Client: A tryptophan, the only one in the sequence, sits on a helix in the site I want to cover on an RNA polymerase sigma factor.

The target sequence: MGASTNKPDQHLRYEAQYKLDGPDGVKALLADYTTLRQRRFLGDMAACDILIDLERAIELAALTGKQYKALRLVYFDDLSQTQAGASLGVRQDVVAQHIAVAVNKIADIYYYWASHGEGYGYTKGAI

My starting antibody Fv: VH: EVQLVESGGGLVKPGGSLRLSCAASGFTSPNPLIHWVRQTPEKRLEWVATIYLGTGDTYFPDSVKGRFTISRDNAKNSLYLQMNSLRAEDTAVYYCARLFSSFYGRTRGYKAVWGQGTTVTVSS VL: DIVMTQTPLSLSVTPGQPASISCKSSQRLTTFFGRNNLNWYLQKPGQSPQLLIYYASSRASGVPDRFSGSGSGTDFTLKISRVEAEDVGVYYCMQTLFVEPTFGGGTKVEIK

In silico complex, binder last:
């Protein structure tokens, strides 16, 4: 039998680690992006799967330009919220508000998927 | 199949008001984004309004903010674009459209739907 | 916020010859995941816009393979390998990075 037939389903292990149907879990996932990207580079299939789903969830969240930019500066460019505010020409509390809305929108996508049996990994095939 | 049908266009004087309708049918996704996009006589496409139907959040460019609003009638599966304080530069064909991807599956195909358009002319 | 610049503004093409349209954005449309948030539309005379290309390079359903899209970052190109009479109309690029879409100014394609 195949070498990995008795392994846990490794490409789904991060679902249990992150509570993605709420904002705190989404923040934790975003904070781990760099680590997950490195694990994907090294062939970790669960990291591949959760990052594919994260990209899709951000797309479906339909973020405004201000929400997207705030999220990008803080979680992908590693700026503090104060530094992101300076970059955007707004106060830090405005950055925090944009991030809170963005993160809640993303969590709503994961909640929708969980509620409809769509979990990570899935709609078969072509359309 | 998803279909969008606009109506309510017409001729109006500057400062007047019109209400456009977008009747939607065939949606299978629970929370679509619907856009209003207008096409000027010079054939430029300009975004005018967006509603996220799941939450009711609305978004407008600065050029129409405060003058245009969106409302909906769920019983009729219809959206309304209320346009007030109309100006000559609001003259255009107005489309309602679904411009963004579906909620289902990871990397599914992409489908955009546009109505046929309704003409608004703002002129003395 | 995101300005989309299309060139040329018009294009007159002999049937069967190739055509190329450029779209440049004022900000990157490629996400940190690598997705290119740029779509191409064709509006034929008397019709509503129709999707040709999504995510910069993927053809929409029913679009002939003579249409191809390429590019990343801020620079994108639509190519038609052999222009046919049914390809006349106005071509638009559109960014989809934000919920607030913006469009290129359009490129009118005519048959010579």

Consultant: The structures and every rise or fall in binding are computed predictions, unconfirmed by measurement. H: and L: mark the binder's heavy and light chains, target residues have no prefix, and numbering is sequential along each chain.

Client: Does H:Y52R enhance binding to the target?

Consultant: Yes, predicted binding improves, and this candidate becomes the incumbent, the design that further mutations build on. The tyrosine in CDR-H2 has no lasting contact, whereas arginine hydrogen-bonds to the backbone of L60 and A61. Its long, positive side chain probably suits the carbonyls exposed where that helix ends. L:F33 also gains contact with I58.

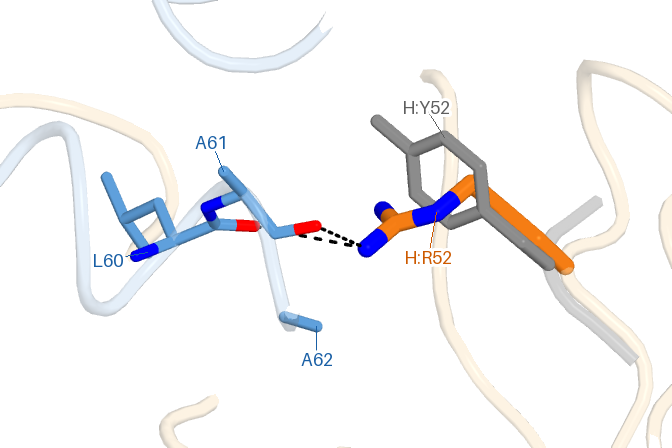
H:Y52R beside L60, A61 and A62, with the old side chain gray, the new one orange and target residues blue. Throughout, dashed lines are the polar contacts of just the one model drawn; the discussion ignores those that don't recur across predictions.

Client: Should I prioritize L:F98V when choosing binders to make?

Consultant: Yes, modelled binding rises, so it joins the incumbent. In CDR-L3, phenylalanine lies against T64, G65, Y68 and K69. Valine keeps all but K69, while L:R35 loses a hydrogen bond to the E55 backbone. Lost contacts don't explain a gain, though a compact nonpolar group may fit here more comfortably.

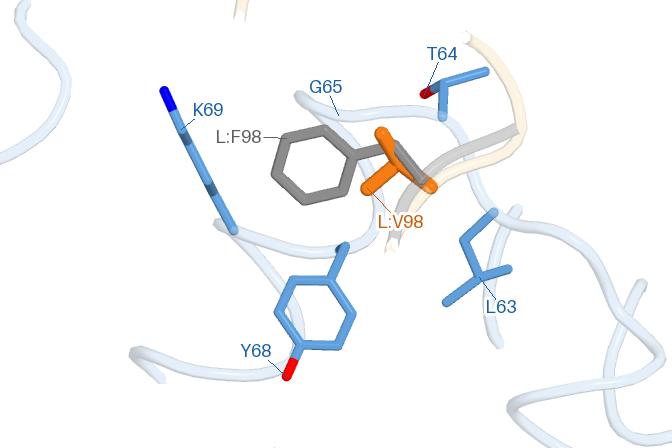
L:F98V beside T64, G65, Y68 and K69.

Client: Explain what L:Y55V, L:L97I and L:E100R together do to binding.

Consultant: They severely impair predicted binding. In the incumbent, L:Y55 hydrogen-bonds to E59, L:L97 rests on Y68, and L:E100 touches T64 and bonds to the G65 backbone. The candidate cannot be placed reliably, so its contacts are unknown, and no single mutation can be blamed.

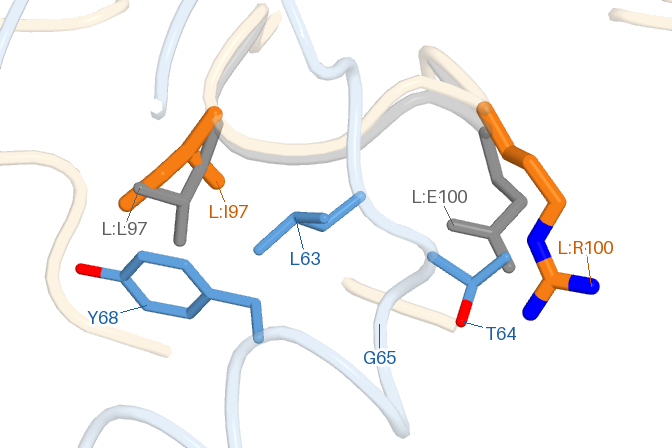
L:E100R and L:L97I overlaid on the incumbent's pose, near T64, G65 and Y68.

Client: After H:Y104D, L:N37L and L:V98T, does the binder hold on more or less avidly?

Consultant: Far less avidly, the predictions suggest. H:104 has no stable contact before or after, L:L37 only grazes E59, and L:T98 lacks valine's contact with Y68. Elsewhere, L:R35 loses its packing and salt bridge with E59, and H:Y59 leaves T64. The damage may be spread over several places.

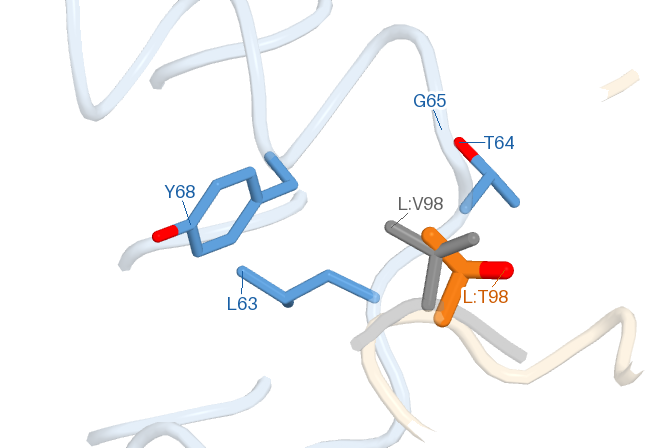
L:V98T beside T64, G65 and Y68.

Client: Does combining H:Y104E, L:F32I and L:E100N enhance binding?

Consultant: No, it sharply reduces computed binding. H:104 again stays unengaged. Isoleucine at L:32 still meets Y33 and F76, but loses R72 and the hydrogen bond from its own backbone to Y33. Asparagine at L:100 lets go of T64 and G65. H:Y59 also loses T64 and K105, and L:V98 loses Y68, so the hold around the target's loop looks looser.

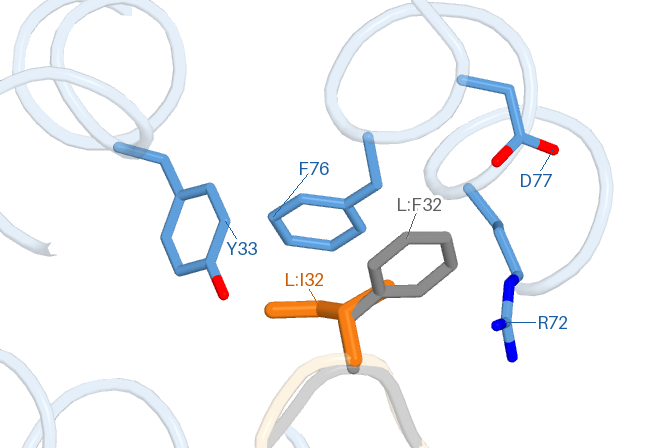
L:F32I beside Y33, R72 and F76.

Client: Should I prioritize the candidate with H:G105V, L:V98D and L:V99M?

Consultant: No, expected binding falls steeply. H:G105 only brushes R56, but L:V98 covers T64, G65 and Y68, and L:V99 lies along A62, L63 and T64, bonding backbone to backbone with L63. No trustworthy arrangement emerges for the candidate. Burying a charge or crowding that loop could each be costly, but the effects can't be separated.

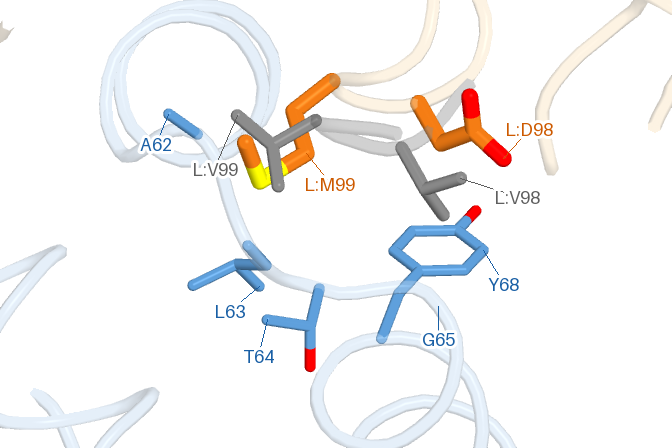
L:V99M and L:V98D near A62, L63, T64 and Y68.

Client: Explain what L:E100P does to binding.

Consultant: It impairs binding in the model. Glutamate touches T64 and hydrogen-bonds to the G65 backbone, and proline does neither. The binder shifts: H:Y59 loses T64 and K105, while L:R35 stops packing against E59 and approaches the similarly charged R56. A new hydrogen bond from L:Y55 to R56 apparently doesn't compensate.

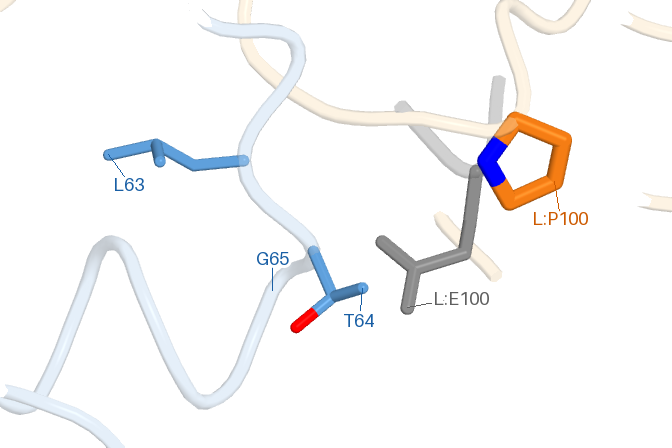
L:E100P beside L63, T64 and G65.

Client: With L:E100Q, is binding more or less avid?

Consultant: Less avid, by prediction. Glutamine is nearly glutamate's size, yet it too loses T64 and G65. L:Y55 also stops packing against E59, though H:Y104 picks up W113. I infer that the carboxylate matters, being a stronger acceptor for a backbone NH than a neutral amide is.

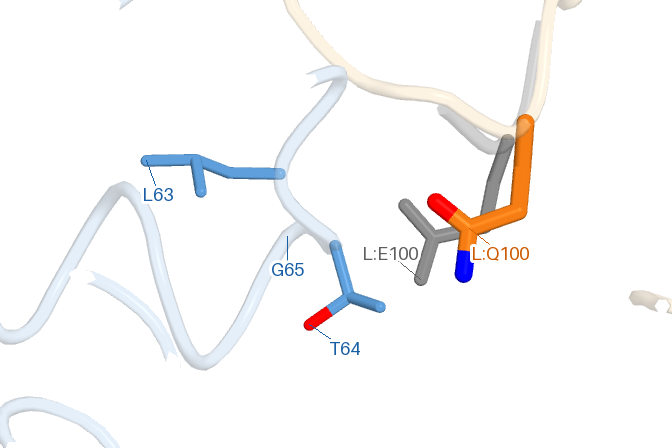
L:E100Q beside L63, T64 and G65.

Client: Does the candidate carrying H:R52S, L:F33H and L:Y55T bind better?

Consultant: No, predicted binding is much weaker. These mutations replace the arginine bonded to L60 and A61, the tyrosine bonded to E59, and a phenylalanine nestled among Y33, L51, L54, E55, I58 and F76. With no dependable structure for the candidate, I can't say which loss dominates.

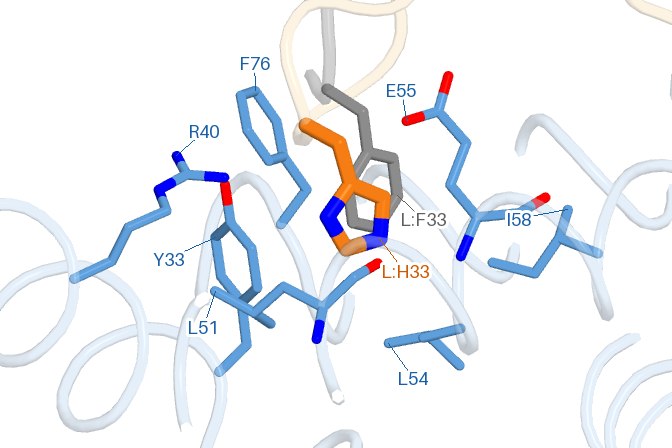
L:F33H among Y33, L51, L54, I58 and F76.

Client: Should I prioritize H:F103I with L:F32P and L:N37A?

Consultant: Yes, computed binding rises, and all three enter the incumbent. In CDR-H3, H:F103 hardly reaches L60, whereas H:I103 hydrogen-bonds through its backbone to R56. In CDR-L1, proline gives up packing against Y33 but keeps the backbone bond to it, along with R72 and F76. L:37 has no steady contact either way. The new bond or a stiffer loop might help, but no mutation earns the credit alone.

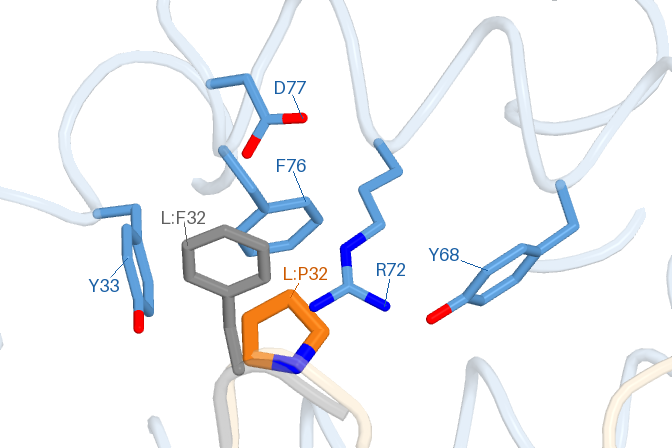
L:F32P beside Y33, R72 and F76.

Client: What does H:R106F do to binding?

Consultant: It leaves predicted binding about the same, so arginine stays. Arginine lies against D53 and forms a salt bridge with it. Phenylalanine leans on R56 instead, and the H:I103 bond to R56 disappears. The new packing may offset those losses, or the polar contacts may be worth little.

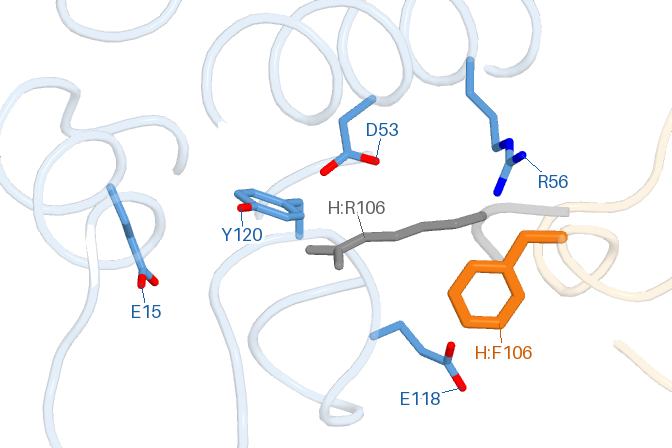
H:R106F beside D53 and R56.

Client: After L:F33N, does it bind more or less avidly?

Consultant: Much less avidly, according to the model. This CDR-L1 phenylalanine fills a largely nonpolar pocket formed by Y33, L54, E55, I58 and F76. With asparagine, the binder finds no convincing placement. As this is the only mutation, it suggests that the ring is an anchor that a small polar group cannot replace.

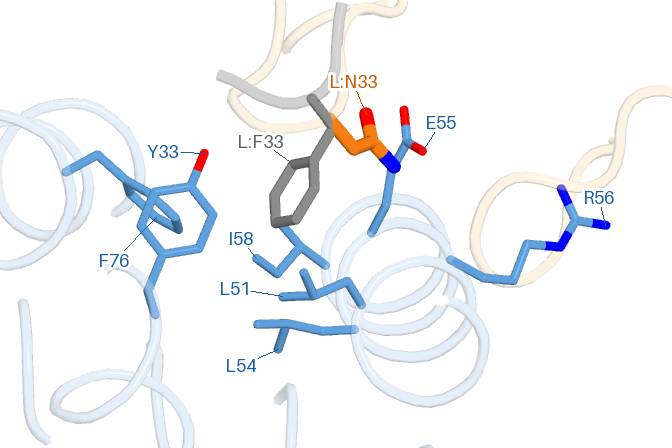
L:F33N overlaid on the incumbent's pose, among Y33, L54, I58 and F76.

Client: Do H:R52I, H:Y104D and L:V99T together enhance binding?

Consultant: No, they reduce expected binding. Isoleucine touches A62 but cannot make arginine's bonds to L60 and A61. In this incumbent, H:Y104 sits against L60 and Y112 with a backbone hydrogen bond to W113, and aspartate loses all of that. L:T99 preserves valine's contacts. H:R106 gains W113, but H:I103 loses its R56 bond and L:R35 its E59 packing. The contacts point toward the heavy-chain mutations without proving it.

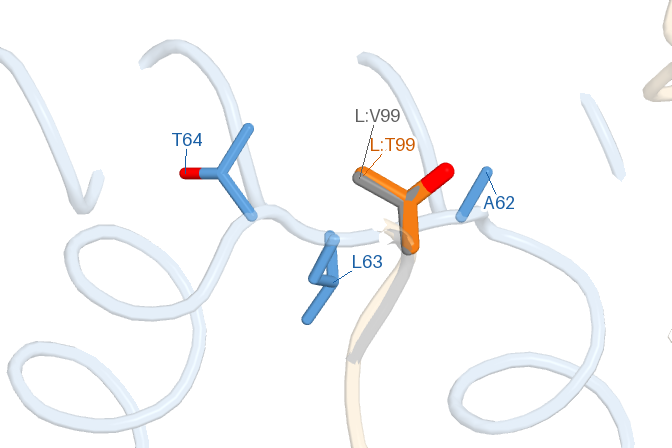
L:V99T beside A62, L63 and T64.

Client: Should L:Y55H be a priority?

Consultant: There's no particular reason, as modelled binding is essentially unchanged, and tyrosine stays. Both side chains hydrogen-bond from CDR-L2 to E59, so either polar ring seems adequate. H:R106 adds contacts with W113 and E118, to no evident benefit.

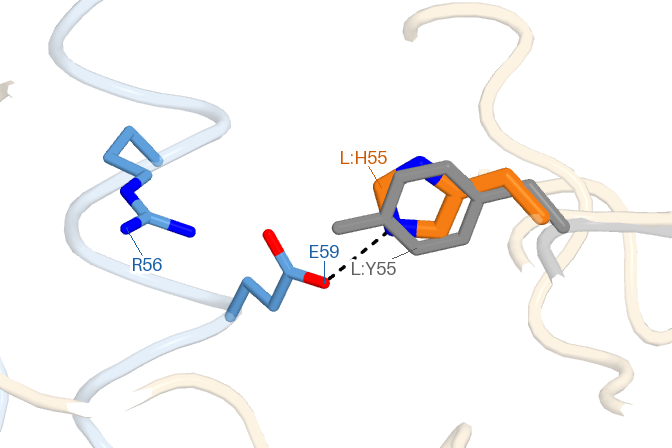
L:Y55H beside R56 and E59.

Client: Explain the effect of H:P30G.

Consultant: Predicted binding stays about level, and the incumbent stands. The CDR-H1 proline rests against Y112, which glycine scarcely reaches. That contact therefore seems to contribute little.

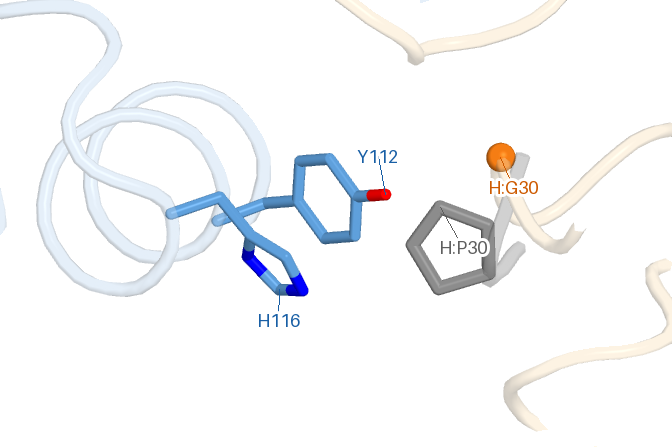
H:P30G beside Y112 and H116.

Client: Is binding more or less avid after H:S101I?

Consultant: Apparently neither: computed binding looks unchanged, so serine is kept. It hydrogen-bonds to R56, whereas isoleucine merely skims L60, and L:R35 loses its packing against E59. The serine's bond appears dispensable, perhaps because water can satisfy R56 equally well.

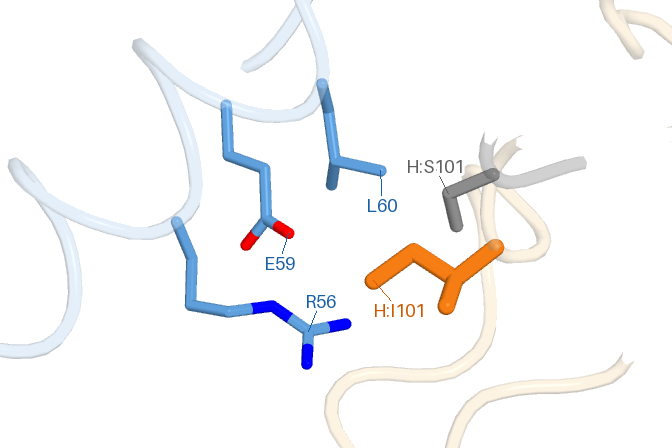
H:S101I beside R56, E59 and L60.

Client: Does L:V98T on its own enhance binding?

Consultant: No, it lowers predicted binding. Threonine keeps T64 and G65 but loses Y68. The two side chains are similar in shape, so trading a methyl for a hydroxyl probably spoils a nonpolar contact with that ring. Phenylalanine also reaches Y68 yet trails valine, so size seems to count too.

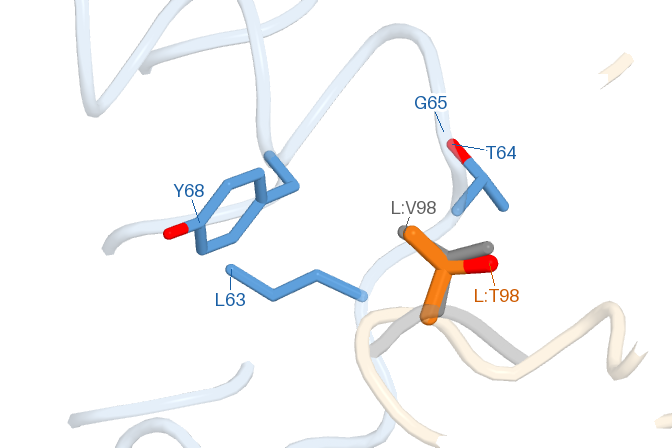
L:V98T beside L63, T64, G65 and Y68.

Client: Which design comes out best overall?

Consultant: The one carrying H:Y52R, H:F103I, L:F32P, L:N37A and L:F98V. It is predicted to bind far better than the start, with a confidently modelled interface.

Its sequence: VH: EVQLVESGGGLVKPGGSLRLSCAASGFTSPNPLIHWVRQTPEKRLEWVATIRLGTGDTYFPDSVKGRFTISRDNAKNSLYLQMNSLRAEDTAVYYCARLFSSIYGRTRGYKAVWGQGTTVTVSS VL: DIVMTQTPLSLSVTPGQPASISCKSSQRLTTPFGRNALNWYLQKPGQSPQLLIYYASSRASGVPDRFSGSGSGTDFTLKISRVEAEDVGVYYCMQTLVVEPTFGGGTKVEIK

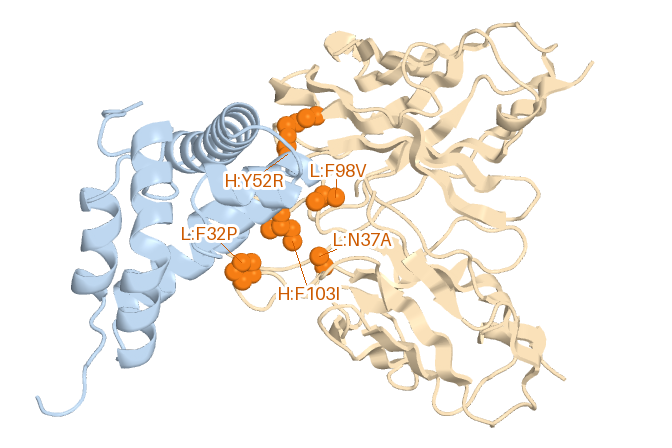
The whole final complex, with the target pale blue, the binder pale orange and side chains that differ from the start as orange spheres.

Client: What does this target want from a binder?

Consultant: The predictions favor a large nonpolar ring at L:33, in the pocket between Y33, L54, I58 and F76, and arginine at H:52 for the backbone of L60 and A61. Along the adjoining loop and helix, they favor a compact nonpolar side chain at L:98 against Y68 and glutamate at L:100 for the G65 backbone. The best design also keeps L:V99 paired with the L63 backbone and L:R35 bridging E55 and E59, though neither is tested alone.

There is room for variation at H:30, H:101 and H:106, and L:55 accepts tyrosine or histidine. For predicted binding, avoid a small polar residue at L:33, a bulky or polar one at L:98, and any loss of the carboxylate at L:100.